# Side-chain replacements in a minibinder against a cyanobacterial repeat protein

The target, from a tetratricopeptide repeat family protein of Cyanophyceae: MATSLNNLANLYNSQGRYTEAEPLYLEALDLYKRLLGDNHPSVATSLNNLALLYYFQGRYTEAEPLYLEALDLRKRLLGDNHPDVAQSLNNLALLYYSQGRYTEAEPLYLEAINIATQALGENHPHTQTFYQNYLEMLSQLPEAELRQRFPDEVVEMLKPKPPHP

The starting binder, a helical protein of 81 residues: SRVLILLIRVNNIIRDSGKYSLKELLELRKEIRSMYLSFSKEQKKKFVKVLKKIKEFFKERGDKLAQKVYDILAGGIDNDN

The predicted pose of the binder on its target:
Amino acid sequence: MATSLNNLANLYNSQGRYTEAEPLYLEALDLYKRLLGDNHPSVATSLNNLALLYYFQGRYTEAEPLYLEALDLRKRLLGDNHPDVAQSLNNLALLYYSQGRYTEAEPLYLEAINIATQALGENHPHTQTFYQNYLEMLSQLPEAELRQRFPDEVVEMLKPKPPHP
Amino acid sequence: SRVLILLIRVNNIIRDSGKYSLKELLELRKEIRSMYLSFSKEQKKKFVKVLKKIKEFFKERGDKLAQKVYDILAGGIDNDN
């Protein structure tokens, strides 16, 4: 029952039918908690899905506590170095990045990359996605700010100049 | 690139050097060295070359605490040339 509610909510969410998806995610979360208890991986997945729904609607203040709860739960159940923890860290970092909260996003991206590299490998698609998200955030910073933070050699690795004709 | 990510991480720790105890810095050194040792020969050369530029960056700014933290985190690594 709870898995079917979650899958239907995912379908509505993918169609942009957010008002129809939300009550299904809330019901699935409630059912997972009642059937499996608050400390179960399915509860963390349900929290993450609901947070993603809010994130896509720009409801960042509603998404943040759900992402934080999912992250905390995954750390307790799976351990700090589990790939699902890296996914949760990346999701929270994207939330902060979308709000321009770069100082809060950066350490989360770096931790997600470290975990994913060790657990999945550098070439794994998830690890590559986390690299891309982090580098995208850095690319949004003014060059002067980057040069204040990093030696020129690091900045050049981040923003290589195009070749001159 | 694992080389670029590790360089950024080292730079950030040194820039925020007042936040870390000696115990924390020694644990971070172990993590940094472990990742460095996993690099290919060419990656190690690139890492050491830019790591020395990080050292110069903080020295030119007169940040004595950052220079001490650099020595704790990375001093042995930058001898590999």
């Amino acid at each position: 029952m709870a898995t079917s509610l979650n899958n239907l909510a995912n379908l509505y969410n993918s169609q942009g039918r957010y008002t129809e998806a939300e009550p299904l995610y809330l019901e699935a979360l409630d059912l997972y908690k009642r059937l499996l208890g608050d400390n179960h991986p399915s509860v963390a997945t349900s929290l993450n899905n609901l947070a993603l729904l809010y994130y896509f609607q720009g409801r960042y203040t509603e998404a943040e506590p759900l992402y934080l709860e999912a992250l905390d739960l995954r750390k307790r159940l799976l351990g700090d170095n589990h790939p699902d923890v890296a996914q949760s860290l990346n999701n929270l970092a994207l939330l902060y990045y979308s709000q321009g909260r770069y100082t809060e996003a950066e350490p989360l991206y770096l931790e997600a990359i470290n975990i994913a590299t060790q657990a999945l490998g550098e070439n794994h698609p998830h690890t590559q996605t986390f690299y891309q998200n982090y580098l995208e955030m850095l690319s949004q910073l003014p060059e002067a700010e980057l040069r204040q933070r990093f030696p020129d050699e690091v900045v050049e690795m981040l923003k290589p100049k195009p070749p001159h004709p | 690139s694992r080389v670029l990510i590790l360089l950024i991480r080292v730079n950030n720790i040194i820039r925020d050097s007042g936040k870390y105890s000696l115990k924390e810095l020694l644990e971070l050194r172990k993590e940094i060295r472990s990742m460095y040792l996993s690099f290919s020969k060419e990656q190690k050369k690139k890492f050491v070359k830019v790591l020395k530029k990080i050292k110069e960056f903080f020295k030119e700014r007169g940040d004595k605490l950052a220079q001490k933290v650099y020595d704790i985190l990375a001093g042995g690594i930058d001898n590999d040339n």

The site combines nonpolar and aromatic side chains on the target's helices, including L110, Y131, Y134 and M157, with loops bearing E122, F150 and P151. The binder meets it mainly through its first and third helices.

All structures and changes in binding described here are computed rather than measured. Each variant is compared with the reference, the best design so far, which at first is the starting binder.

## I8M

Consider I8M, which is predicted to worsen binding. In the binder's first helix, I8 rests against target Y134 and F150. Methionine keeps these partners and reaches target L158, while binder R15 gains a salt bridge to target E106. The added contacts do not explain the decline, though a flexible methionine may cost more to hold in place than a branched isoleucine.

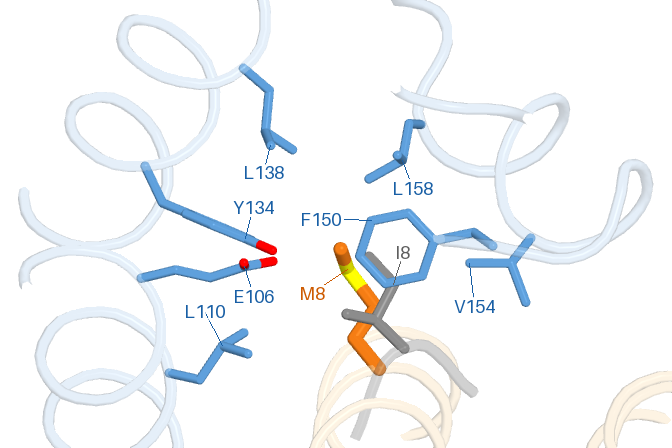
I8M, with the old side chain in gray, the new one in orange and target residues, including Y134, F150 and L158, in blue. These views use one predicted model apiece and draw its polar contacts as dashes; a bond that most other predictions lack is treated as absent in the text.

## F57A

In the presence of F57A, modeled binding appears diminished. The F57 ring, on the binder's third helix, lies against target R149, F150 and P151. Alanine makes no lasting contact, which suggests that a methyl group is too short to cover this stretch.

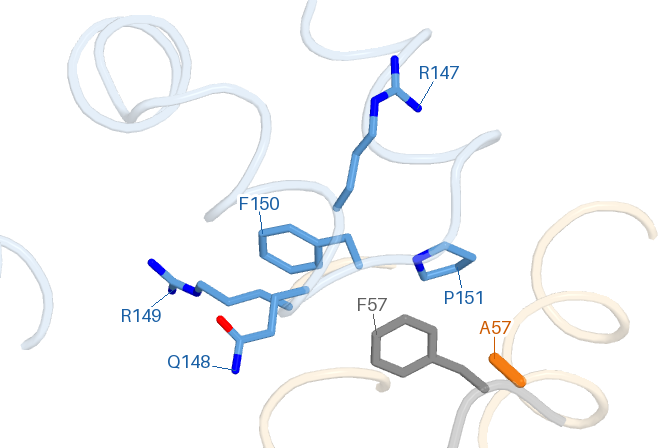
F57A beside target R149, F150 and P151.

## V50Y

V50Y in the binder is predicted to be on par with the reference. Valine at this third-helix position only grazes target E153, V154 and M157, whereas tyrosine settles against E153 and M157. The closer contact brings no evident advantage, and valine stays.

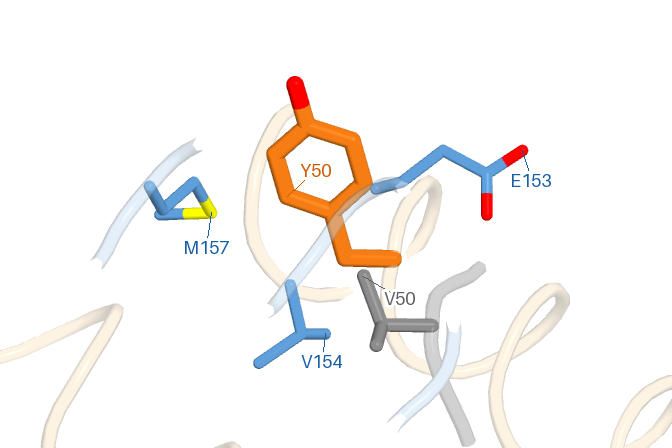
V50Y near target E153, V154 and M157.

## N12I

Given N12I, the variant is expected to equal the reference in binding. This first-helix position gives up a hydrogen bond to target E106 for nonpolar contact with target L110 and Y134, and binder I8 shifts from target Y134 to L135. The gains and losses may roughly cancel, and the replacement is not kept.

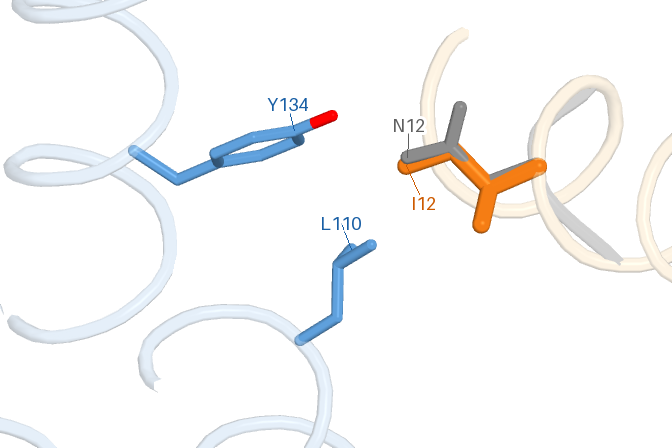
N12I with target L110 and Y134, the old binder superimposed on the new pose.

## I5Q

When I5Q is modeled, the complex is stabilized. In the binder's first helix, I5 touches target L110, I113, Y131 and Y134. Glutamine retains only Y131 from this group but forms a hydrogen bond to target Q128, and elsewhere binder I54 comes to rest on target V154.

Glutamine can lay its methylene groups against a ring while offering its amide to a polar partner, a combination that seems to suit this spot better than hydrocarbon alone. The I5Q variant becomes the reference.

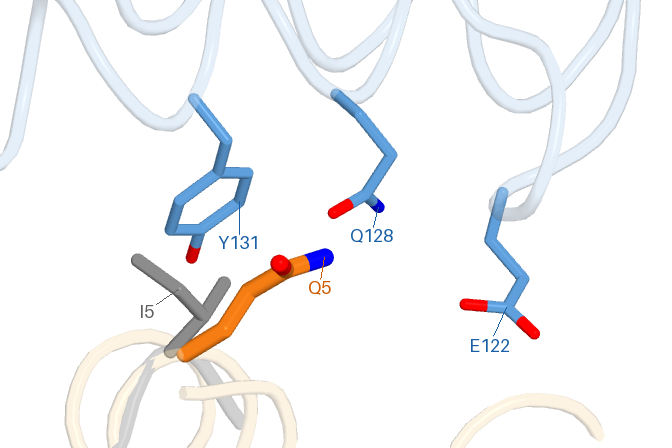
I5Q with target E122, Q128 and Y131, the old binder superimposed on the new pose.

## F57G

Consider F57G, which is predicted to worsen binding greatly. The ring's contacts with target R149, F150 and P151 disappear, and binder I54 parts from target V154. Binder R15 no longer sits near the like charge of target R149, but any relief is evidently too small to compensate.

Together with the alanine variant, this points to the lost ring as the main cause. Glycine may also loosen the third helix by giving its backbone more freedom.

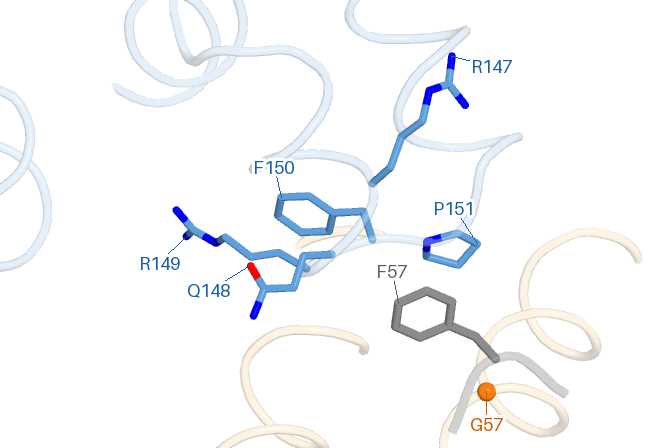
F57G beside target R149, F150 and P151.

## M35R

In the presence of M35R, predicted binding is enhanced. Methionine, on the binder's second helix, lies against target E122. Arginine preserves that contact and adds a salt bridge to the same glutamate. In the first helix, binder R2 gains packing and a hydrogen bond with target Q128, and binder L4 meets target L135.

A long side chain with a positive tip is a natural partner for an acidic loop residue, although the first-helix adjustments may share in the benefit. The reference is now I5Q+M35R.

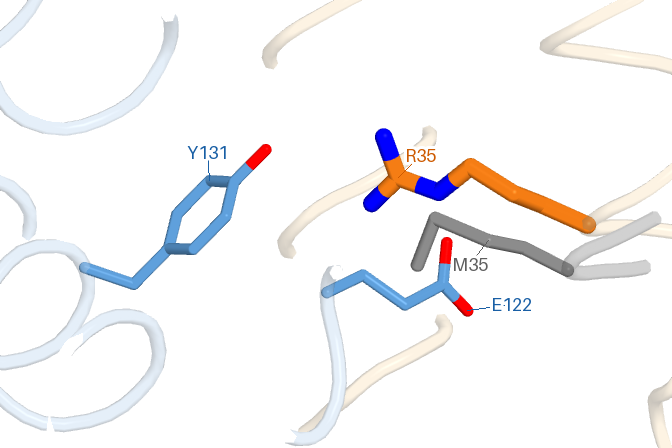
M35R near target E122 and Y131.

## I54W

I54W in the binder gives far poorer predicted binding than the reference. Both side chains reach from the third helix to target P151 and V154. Binder K53 gains a salt bridge to target E153, while binder L4 loses touch with target L135. These changes hardly account for so large a decline. One possibility is that the bulky indole fits badly where the two proteins approach closely.

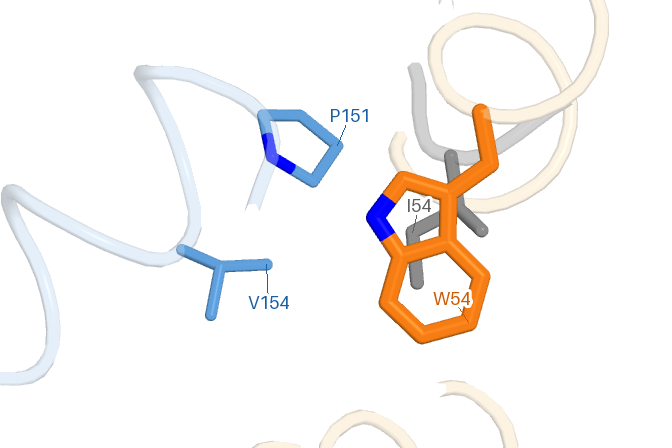
I54W against target P151 and V154.

## R9H

Given R9H, the variant is expected to match the reference in binding. This first-helix arginine only brushes target N114 and Y131, and histidine has no persistent partner, so the position appears peripheral. The contact between binder L4 and target L135 lapses here too, which argues against its loss alone explaining the I54W result. R9 is retained.

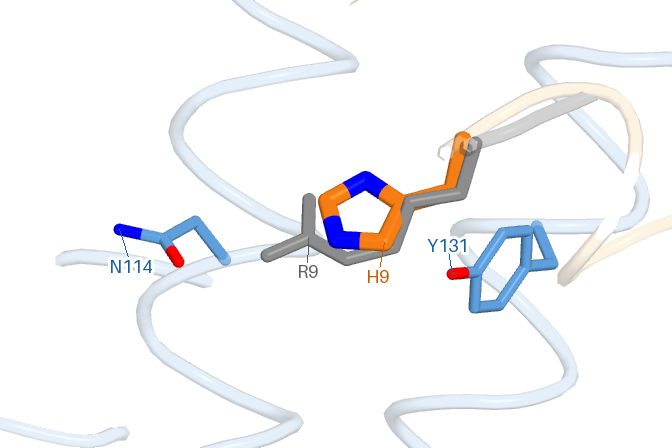
R9H near target N114 and Y131.

## G18K

When G18K is modeled, the stability of the complex is essentially unaffected. Neither glycine nor lysine at this first-helix position engages the target. The new charge presumably lies too far from a partner to matter, and the reference stands.

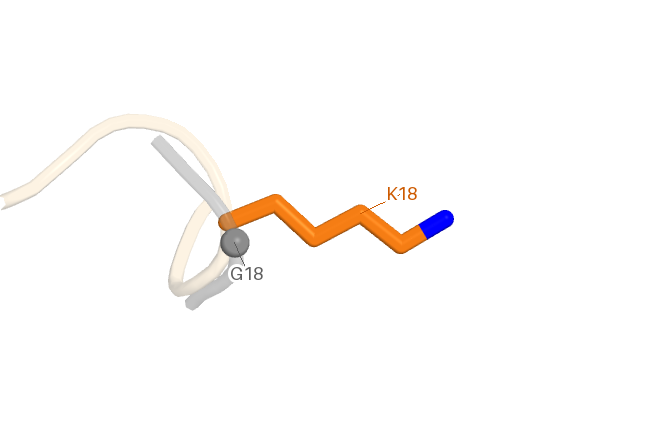
G18K, with no target residue close enough to be drawn.

## R61G

Consider R61G, which is predicted to leave binding much as it is. On the binder's third helix, R61 makes only glancing contact with target R147 and Q148, and glycine makes none. Binder R2 also loses its hydrogen bond and packing with target Q128, at no apparent cost. Although not adopted, glycine is tolerated just one helical turn from position 57, probably because the side chain it replaces buries little surface.

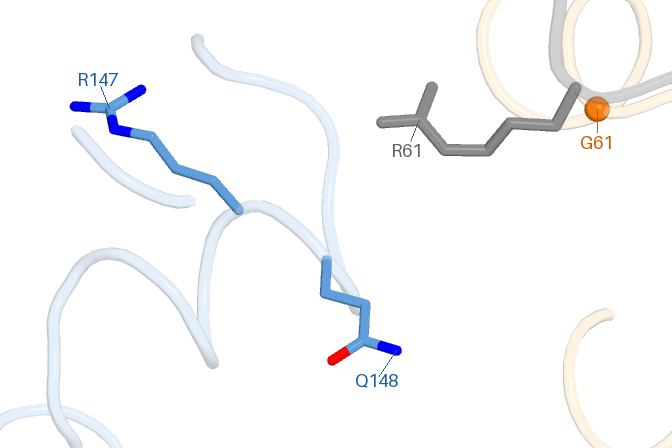
R61G near target R147 and Q148.

## I54E

In the presence of I54E, computed binding appears diminished. Glutamate touches target P151 and V154 just as isoleucine does, so the identity of the partners offers no explanation. A carboxylate beside these nonpolar residues probably gives up water without finding a countercharge. Taken with the tryptophan variant, this suggests that both size and polarity matter here.

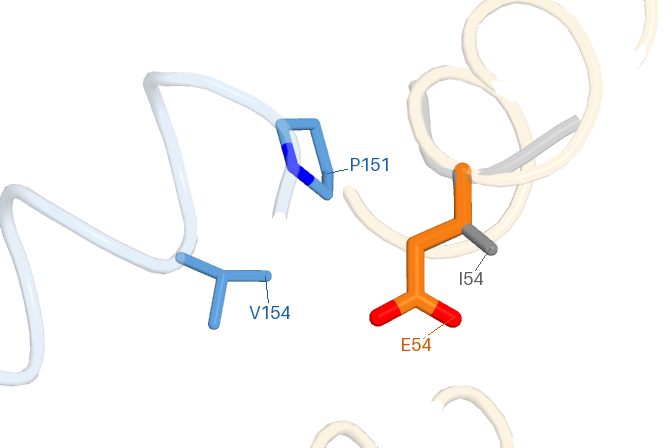
I54E against target P151 and V154.

## I72L

I72L in the binder is likely, by prediction, to bind on par with the reference. The position lies in the fourth helix, and neither isomer maintains contact with the target. Binder I54 slips from target V154 without a clear penalty, and the reference is unchanged.

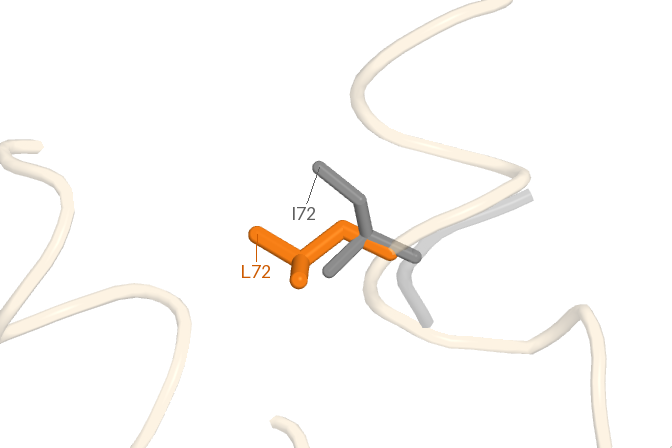
I72L, with no target residue near enough to appear.

## R15D

Given R15D, the variant is expected to bind about as well as the reference. In the binder's first helix, R15 leans on target R149, bringing two positive charges together. Aspartate removes the repulsion but also the packing, and it forms no salt bridge, perhaps because it is too short. The effects may offset each other or may both be small. R15 stays.

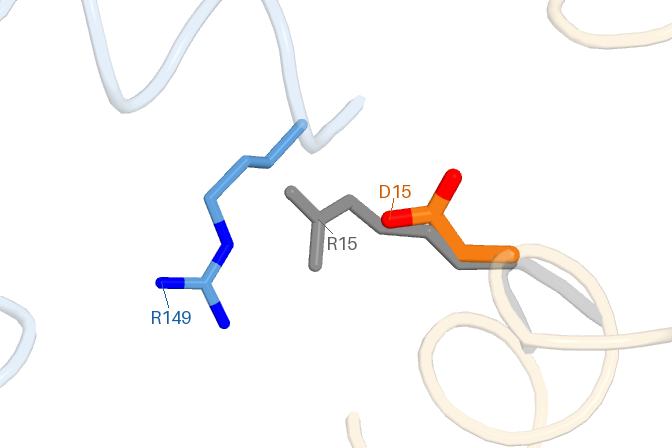
R15D near target R149.

## N11Y

When N11Y is modeled, the complex is strongly destabilized. From the binder's first helix, N11 forms a hydrogen bond to the backbone of target R149 and rests on target F150. Tyrosine does the same, but the surrounding interface changes. Binder I8 loses target L138, binder R15 no longer leans on target R149, and binder R35 loses its salt bridge to target E122.

A new hydrogen bond from binder R9 to target N114 does not make up the difference. The much longer tyrosine plausibly keeps its local contacts only by shifting the binder away from others.

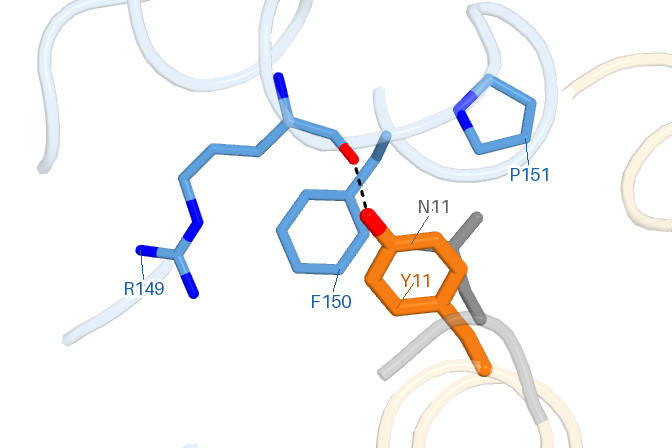
N11Y beside target R149, F150 and P151.

## K23E

Consider K23E, which is predicted to leave binding about the same. Neither residue at this second-helix position holds a contact with the target, which probably explains why reversing the charge matters so little. Binder L4 again separates from target L135 without evident harm. The replacement is not carried forward.

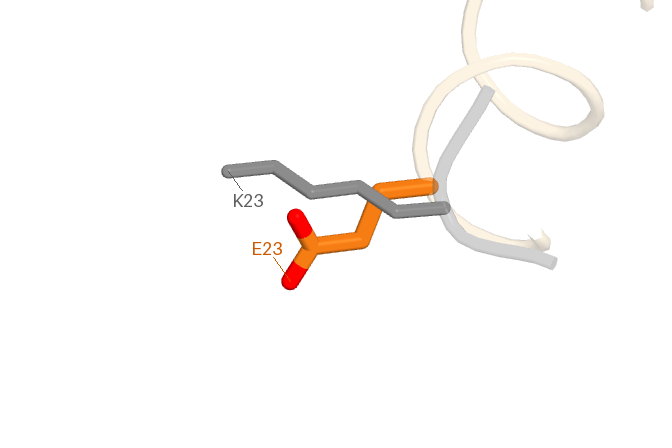
K23E, with no target residue close enough to be shown.

## What the target wants from a binder

The best design overall is I5Q+M35R, whose interface is modeled with confidence and whose predicted binding is far better than that of the starting binder.

Its sequence: SRVLQLLIRVNNIIRDSGKYSLKELLELRKEIRSRYLSFSKEQKKKFVKVLKKIKEFFKERGDKLAQKVYDILAGGIDNDN

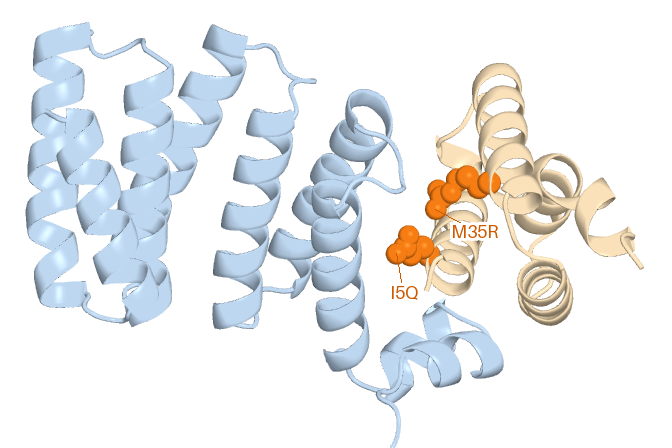
The whole final complex, with the target in pale blue, the binder in pale orange and the side chains changed by I5Q+M35R as orange spheres.

The predictions favor polar side chains that reach a definite partner. At binder position 5, that means a glutamine able to bond with target Q128 while lying on Y131. At position 35, it means an arginine that pairs with target E122. Changes of charge at binder positions 15, 18 and 23, which create no such pairing, make little difference.

Around the target's F150 and P151 loop, they favor a close fit from the binder: a branched nonpolar residue at 8, a small amide at 11 that bonds to the target's backbone, a medium-sized aliphatic residue at 54 and an aromatic ring at 57. Binder L4 and L7 cover target M157, though no variant tests them.

The predictions disfavor removing the ring at 57, placing large aromatic residues at 11 or 54, putting an acid at 54 and using methionine at 8. Added contact alone is a poor guide to predicted binding at this site, where a side chain's size and polarity must also suit its surroundings.